Scientist: The target is a DUF2442 domain-containing protein from Bacillota: MRILKVTPNDDYSILIEFEGGDNILFNMQRLVNTIRYSSLKDIERFKNIRIEDKTIFWQEVDSSKENMMPIMLTLDNILFALRD

The starting minibinder is: MSELEKLRKRLIKKIKEYLKEKGLDEGLEFNENVVEDDETEEIALTYFVRSKNRLFIFDGYVNIKDGEIEAVIN

Co-folded model of the target and the binder:
């Protein structure tokens, strides 16, 4: 199951589209309120997405900033969080 | 033991202690997200943890240079 596209929304959800036509909507409001993911509250960074295989990366938008820890989630993380 | 292994062990211990105090420590499932960043000299670890139908999120950090480990309950 290959990720084709990820679309960030203003409500802190992401729409994940797969090859083959399946979609997943993942609400990240809870996650952006955790310490590790809290920089994604910056909506510009939340929208600055790069995809590599089954991993979603949120890139820093201000290149003048100091080095920042990468922020990423794998498809496995997302499916685990959505289970049930 | 690597710094990542030390972080894993400490964070898992804190997670289990936290959930035990709440009566939620049975049937735990863990899902890991880890980033090692040479530029920041840090390791960041998140566990997504399910206790039955409840999801918990826990973070931990270690500074590779001095080996100091922080575990955070969100």
């Amino acid at each position: 199951m290959r990720i084709l596209k990820v679309t960030p929304n203003d409500d802190y959800s992401i729409l994940i589209e797969f090859e083959g036509g399946d979609n997943i909507l993942f609400n990240m409001q809870r996650l952006v309120n955790t310490i590790r993911y809290s920089s994604l509250k910056d909506i510009e960074r939340f929208k600055n997405i790069r995809i590599e295989d089954k991993t979603i990366f949120w890139q820093e938008v201000d290149s003048s900033k100091e080095n920042m820890m990468p922020i990423m989630l794998t498809l496995d993380n997302i499916l685990f969080a959505l289970r049930d | 033991m690597s710094e990542l292994e030390k972080l894993r062990k400490r964070l898992i211990k804190k997670i289990k202690e936290y959930l035990k105090e709440k009566g939620l420590d049975e049937g735990l499932e863990f899902n890991e997200n880890v980033v090692e960043d040479d530029e920041t000299e840090e390791i960041a670890l998140t566990y997504f943890v399910r206790s039955k139908n409840r999801l918990f999120i826990f973070d931990g950090y270690v500074n590779i240079k001095d080996g100091e480990i922080e575990a955070v309950i969100n």

Colleague: Every structure and binding outcome here is computed rather than measured.

Scientist: What verdict would you give changing the binder's Val72 to Tyr?

Colleague: Unfavourable; predicted binding goes down. On strand 4, valine rests against target Ile35. Tyrosine instead meets target Arg30, Leu31 and Ala81, with the binder docked differently, perhaps to accommodate the ring. The starting design remains our reference, the best so far.

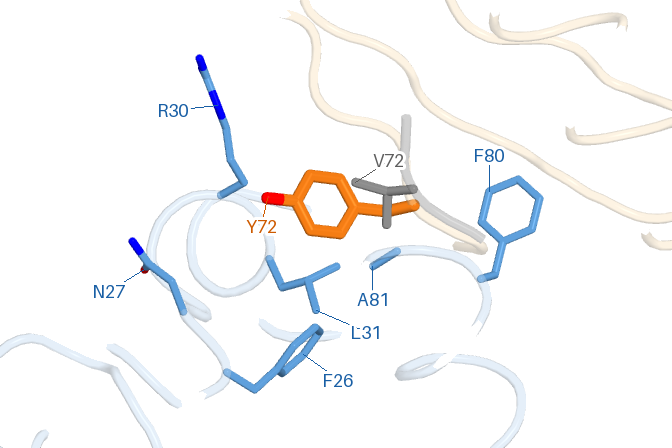
Val72 to Tyr near target Arg30, Leu31 and Ala81, with the old binder overlaid on the new pose, the old side chain gray, the new orange and target residues blue. These views use one predicted model apiece and draw its polar contacts as dashes; only those that persist from model to model count as bonds in the text.

Scientist: After Glu39 to Lys, how well does this binder bind?

Colleague: Better than before, by prediction. The loop glutamate hydrogen-bonds to target Asn67 and lies against it, whereas lysine only grazes it. The contacts don't explain the gain, though reversing the charge may help. This mutant becomes the reference.

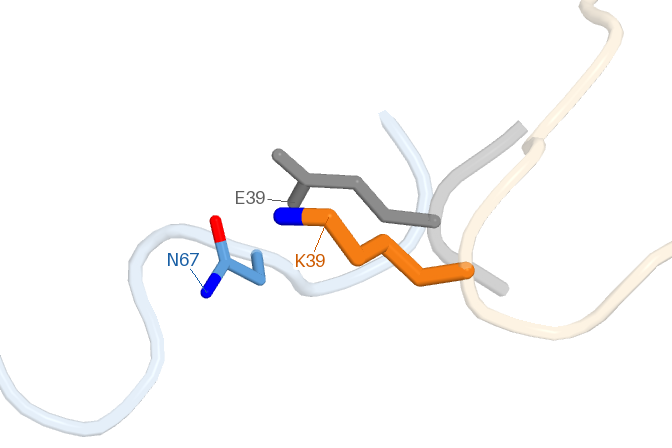
Glu39 to Lys beside target Asn67.

Scientist: With Phe48 to Ser, does the binder become less sticky toward the target?

Colleague: Yes, far less sticky in the prediction, with no reliable docking. From strand 2, phenylalanine nestles among target Leu31, Leu73, Asn77 and Phe80. Small, polar serine presumably leaves that largely hydrophobic patch unfilled.

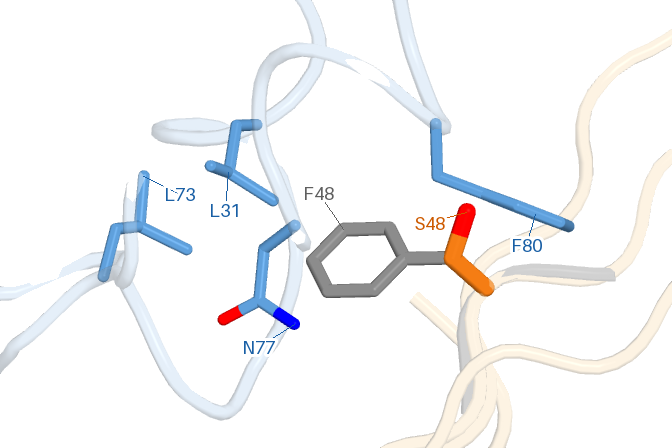
Phe48 to Ser, overlaid on the earlier pose, among target Leu31, Leu73, Asn77 and Phe80.

Scientist: What's the likely effect of Glu29 to Leu, Phe30 to Trp, Phe48 to Tyr and Phe56 to Tyr together?

Colleague: A large predicted loss, and no convincing complex. Leucine cannot keep Glu29's salt bridge to target Arg83, and Tyr48 would bring a hydroxyl into the hydrophobic patch. Binder Phe30 and Phe56 hardly reach the target in the reference, but no single change can be blamed or cleared.

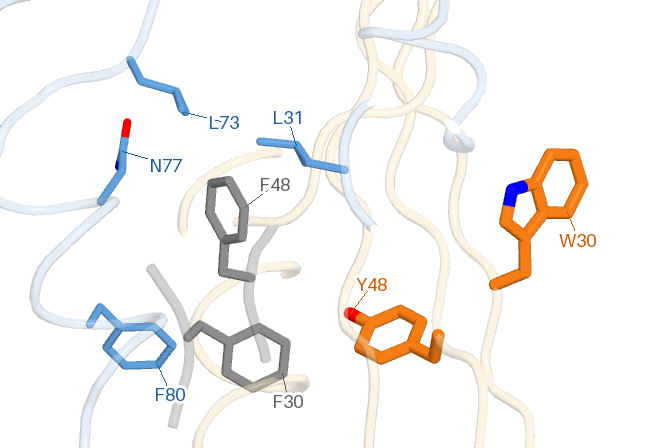
Phe48 to Tyr and Phe30 to Trp, overlaid on the earlier pose, near target Leu31, Leu73 and Phe80.

Scientist: What's your verdict on Phe30 to Leu alone?

Colleague: Unfavourable; computed binding drops. Either side chain on strand 1 only brushes target Phe80, yet binder Asn33 loses its packing against target Met72. Phenylalanine may help hold the strand in position.

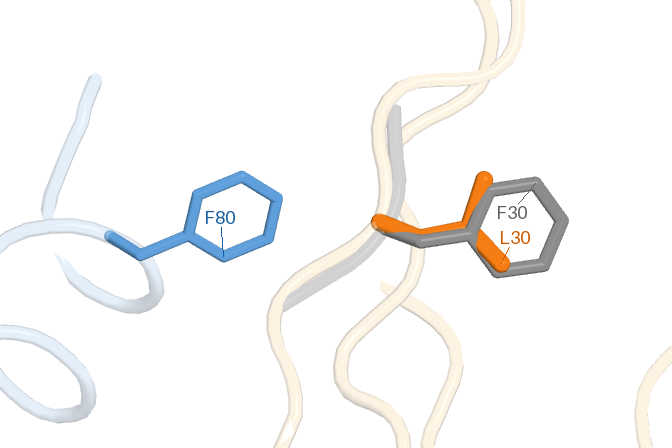
Phe30 to Leu near target Phe80.

Scientist: How well does it bind after Arg50 to Trp?

Colleague: About as well as before, the prediction says. This strand 2 arginine hydrogen-bonds to the backbone of target Phe80, Ala81 and Arg83, but sits near Arg83's positive charge. Tryptophan keeps the Phe80 bond and lies against target Phe80, Arg83 and Asp84, while binder Leu55 loses contact with Phe80. Relief from repulsion may offset the losses. The reference keeps arginine.

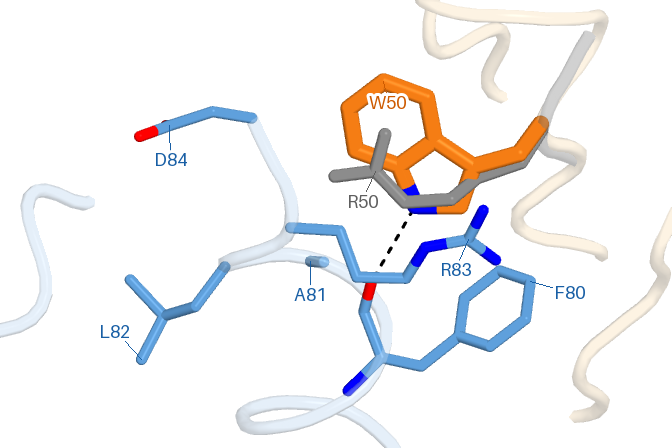
Arg50 to Trp beside target Phe80, Ala81, Arg83 and Asp84.

Scientist: Does Lys39 to Leu make it less sticky?

Colleague: Yes, it is predicted to be less sticky. Lysine's faint contact with target Asn67 disappears. Binder Glu42 now meets target Met69, while binder Asp37 leaves target Pro70, suggesting the loop shifts. Simply lacking a negative charge doesn't seem enough to match lysine.

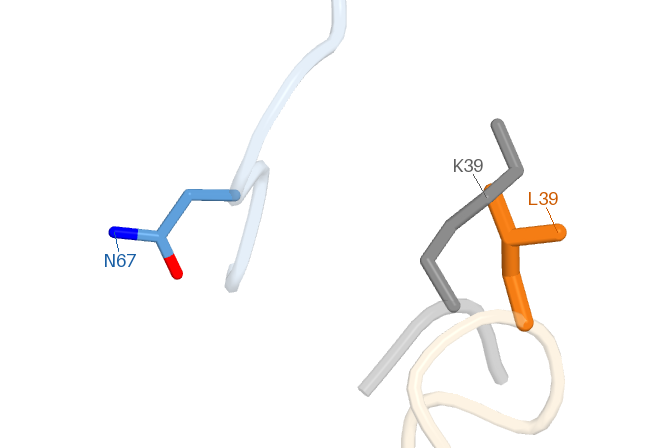
Lys39 to Leu near target Asn67.

Scientist: What would you expect from Val34 to Trp, Phe48 to His, Asp59 to Trp and Tyr61 to Phe?

Colleague: A large loss in predicted binding, with docking left uncertain. Histidine is more polar than Phe48, and tryptophan replaces Asp59, which hydrogen-bonds to target Arg36's backbone. In the reference, binder Tyr61 contacts target Ile35, and binder Val34 is peripheral. Their effects can't be separated.

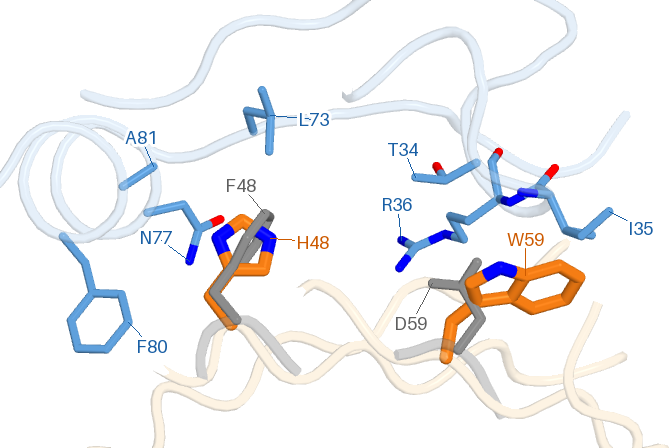
Asp59 to Trp and Phe48 to His, overlaid on the earlier pose, near target Arg36, Leu73 and Phe80.

Scientist: How would you judge Asn74 to Ser?

Colleague: Unfavourable; modelled binding falls. Both versions of the binder's last residue touch target Thr34, but serine, probably too short, loses the hydrogen bond to target Ile35's backbone. New contact between binder Tyr61 and target Arg36 apparently doesn't compensate.

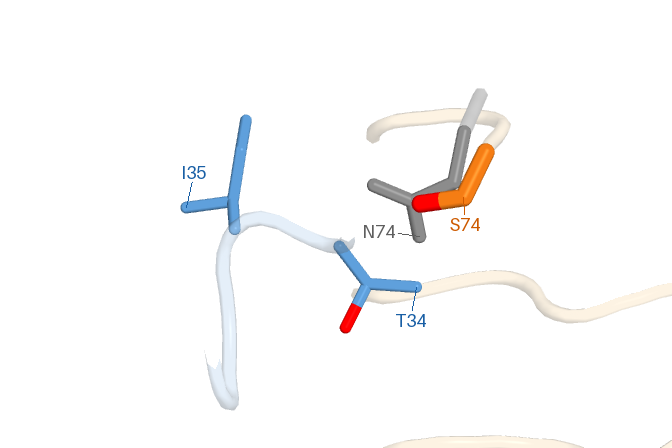
Asn74 to Ser beside target Thr34 and Ile35.

Scientist: After Asp37 to Met, Thr40 to Phe, Leu45 to Asp and Arg50 to Leu, how well does it bind?

Colleague: Far less well, by prediction, and without a dependable placement. Binder Asp37 had touched target Met69 and Pro70, while binder Thr40 and Leu45 were marginal. Leucine lacks Arg50's hydrogen-bonding group, and aspartate at 45 could destabilize strand 2, but neither explanation is isolated.

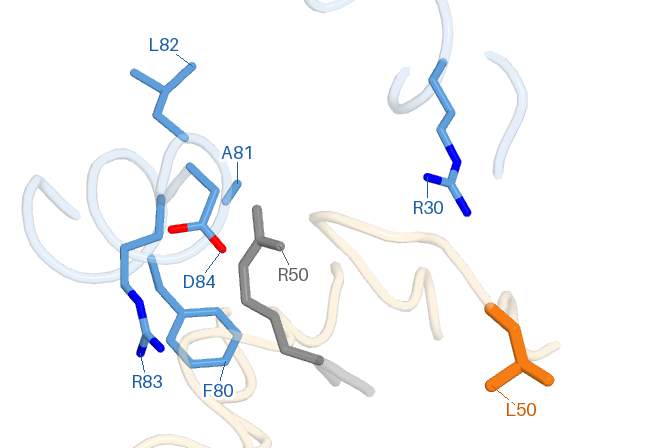
Arg50 to Leu, overlaid on the earlier pose, near target Phe80, Ala81 and Arg83.

Scientist: With Asp37 to Ser, Asn53 to Ser, Val72 to Tyr and Ile73 to Ala, does it become less sticky?

Colleague: No, it is predicted to become stickier, and all four changes enter the reference. Ser37 keeps target Met69 but releases Pro70. Position 53 still skims target Asp84, position 73 has no lasting contact, and binder Asn33 loses a backbone hydrogen bond to target Arg36. These contacts don't explain the gain. Tyr72, unfavourable alone earlier, now rests on target Ile35 as valine did, so its effect seems to depend on context.

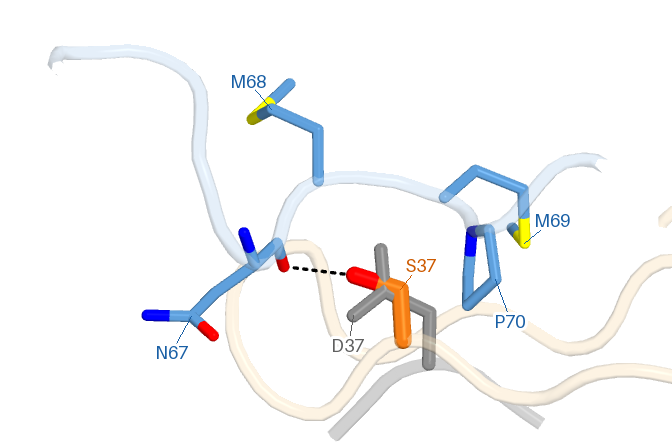
Asp37 to Ser beside target Met69 and Pro70.

Scientist: What's the likely effect of Tyr72 to Ala?

Colleague: A loss in predicted binding. Alanine scarcely reaches target Ile35, so covering that hydrophobic side chain probably matters. This doesn't show that tyrosine beats valine.

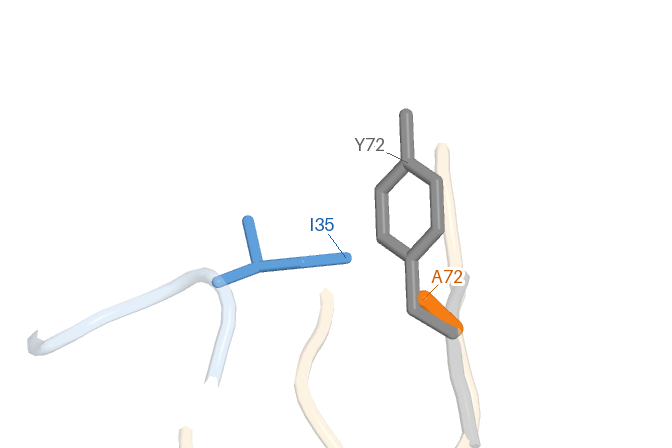
Tyr72 to Ala beside target Ile35.

Scientist: What verdict goes to Ile43 to Val, Ala44 to Val, Phe48 to Met and Asn74 to Tyr?

Colleague: Very unfavourable; computed binding falls sharply. The binder sits differently, with all three changed strand 2 positions disengaged, including 44, formerly against target Arg36 and Met69. Position 74 trades target Thr34 and Ile35 for Leu31, Arg36 and Tyr37. Losing binder Phe48 is a plausible but unproven cause.

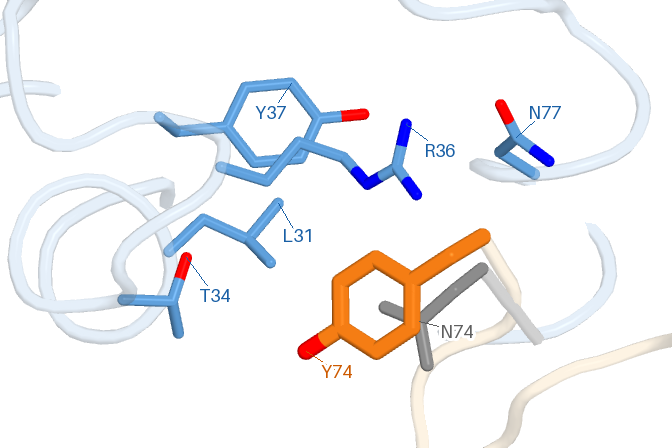
Asn74 to Tyr, with the old binder overlaid on the new pose, near target Leu31, Arg36 and Tyr37.

Scientist: How well does it bind after Lys6 to Glu, Lys16 to Arg, Tyr47 to Phe and Tyr61 to Phe?

Colleague: Much less well, according to the prediction. The first three positions make no lasting target contact either way. On strand 3, Phe61 keeps target Ile35 and adds Arg36 and Met69, and binder Asn33 and Asp59 gain hydrogen bonds. However, binder Ile57 and Asn74 leave target Thr34, and Asn74 loses its bond to target Ile35. Those losses may outweigh the gains, though the responsible change is unclear.

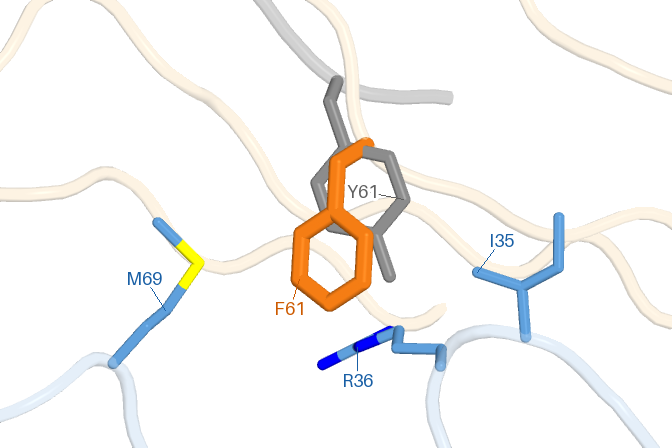
Tyr61 to Phe near target Ile35, Arg36 and Met69.

Scientist: Is the Lys14 to Phe mutant less sticky?

Colleague: No, about equally sticky as modelled. Neither residue engages the target from this spot on the binder's helix, which probably explains it. The reference keeps lysine.

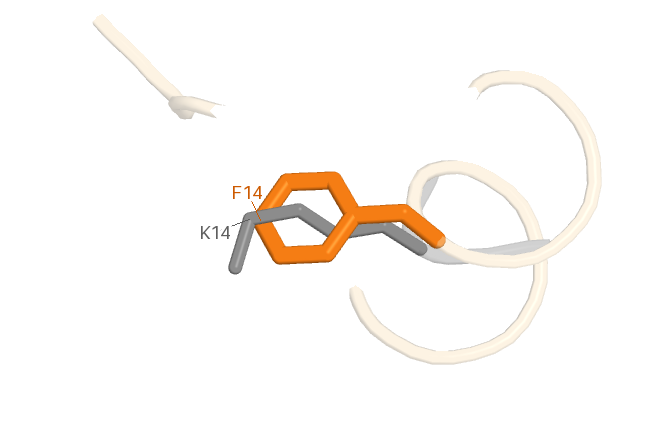
Lys14 to Phe, with no target residue close enough to draw.

Scientist: What's the likely effect of Asn31 to Val, Glu36 to Asp, Leu55 to Glu and Tyr72 to Pro?

Colleague: A large predicted loss, with no trustworthy binding arrangement. Valine cannot reproduce Asn31's hydrogen bonds to target Asp76 and Asn77. Glutamate puts charge where Leu55 meets target Phe80 and Ala81, and proline may distort strand 4. Binder Glu36 is only a glancing contact, but any of these could contribute.

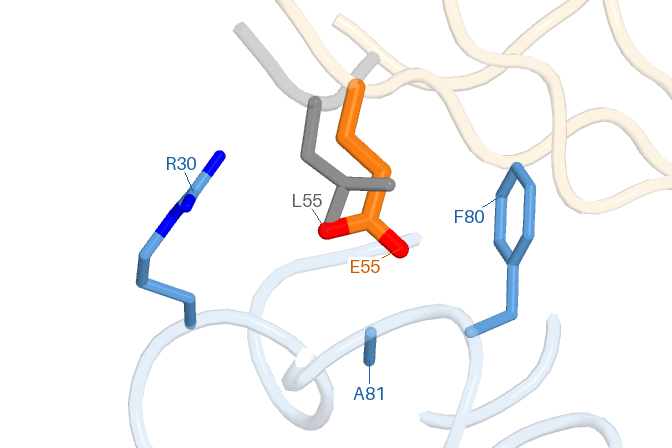
Leu55 to Glu near target Arg30, Phe80 and Ala81.

Scientist: What verdict would you give Thr46 to Trp?

Colleague: Strongly unfavourable; predicted binding goes far down. This strand 2 threonine hydrogen-bonds to target Arg36. Tryptophan instead presses against target Arg36 and Met72, while binder Glu32 loses its backbone hydrogen bond to target Asn77, and binder Asn33 its bonds to Arg36 and Met72. The ring probably crowds this polar network. New contacts, including a salt bridge from binder Asp59 to target Arg36, don't rescue it.

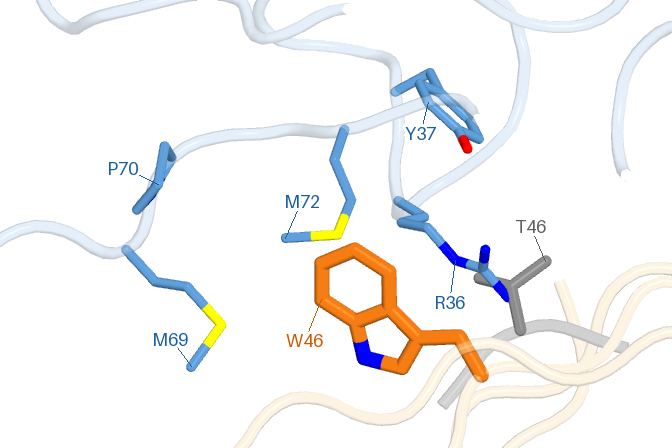
Thr46 to Trp near target Arg36, Tyr37 and Met72.

Scientist: Which design comes out best?

Colleague: The one carrying Glu39 to Lys, Asp37 to Ser, Asn53 to Ser, Val72 to Tyr and Ile73 to Ala. It is predicted to bind far better than the start, with a confidently modelled interface: MSELEKLRKRLIKKIKEYLKEKGLDEGLEFNENVVESDKTEEIALTYFVRSKSRLFIFDGYVNIKDGEIEAYAN

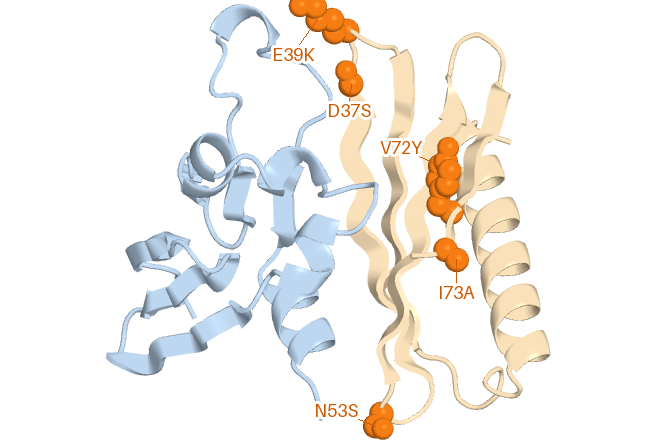
The final complex, with the target pale blue, the binder pale orange and side chains differing from the start as orange spheres.

Scientist: So what does this target want from a binder?

Colleague: The predictions favour strands that combine hydrophobic packing with well-placed hydrogen bonds. Single changes support binder Phe48 against target Leu31, Leu73 and Phe80, small polar Thr46 beside target Arg36, and Asn74 reaching target Ile35's backbone. They also favour, on the binder, Phe30, Lys39 and more bulk than alanine at 72. Position 50 accepts arginine or tryptophan, both able to donate hydrogen bonds to the target's backbone.

Less directly, the modelled contacts favour binder Glu29 opposite target Arg83, binder Asn31 and Asn33 around target Asn77, and hydrophobic side chains at binder positions 35, 55 and 57. The predictions argue against replacing Phe48, crowding position 46 or shortening Asn74, and against assuming that added contacts mean stronger binding.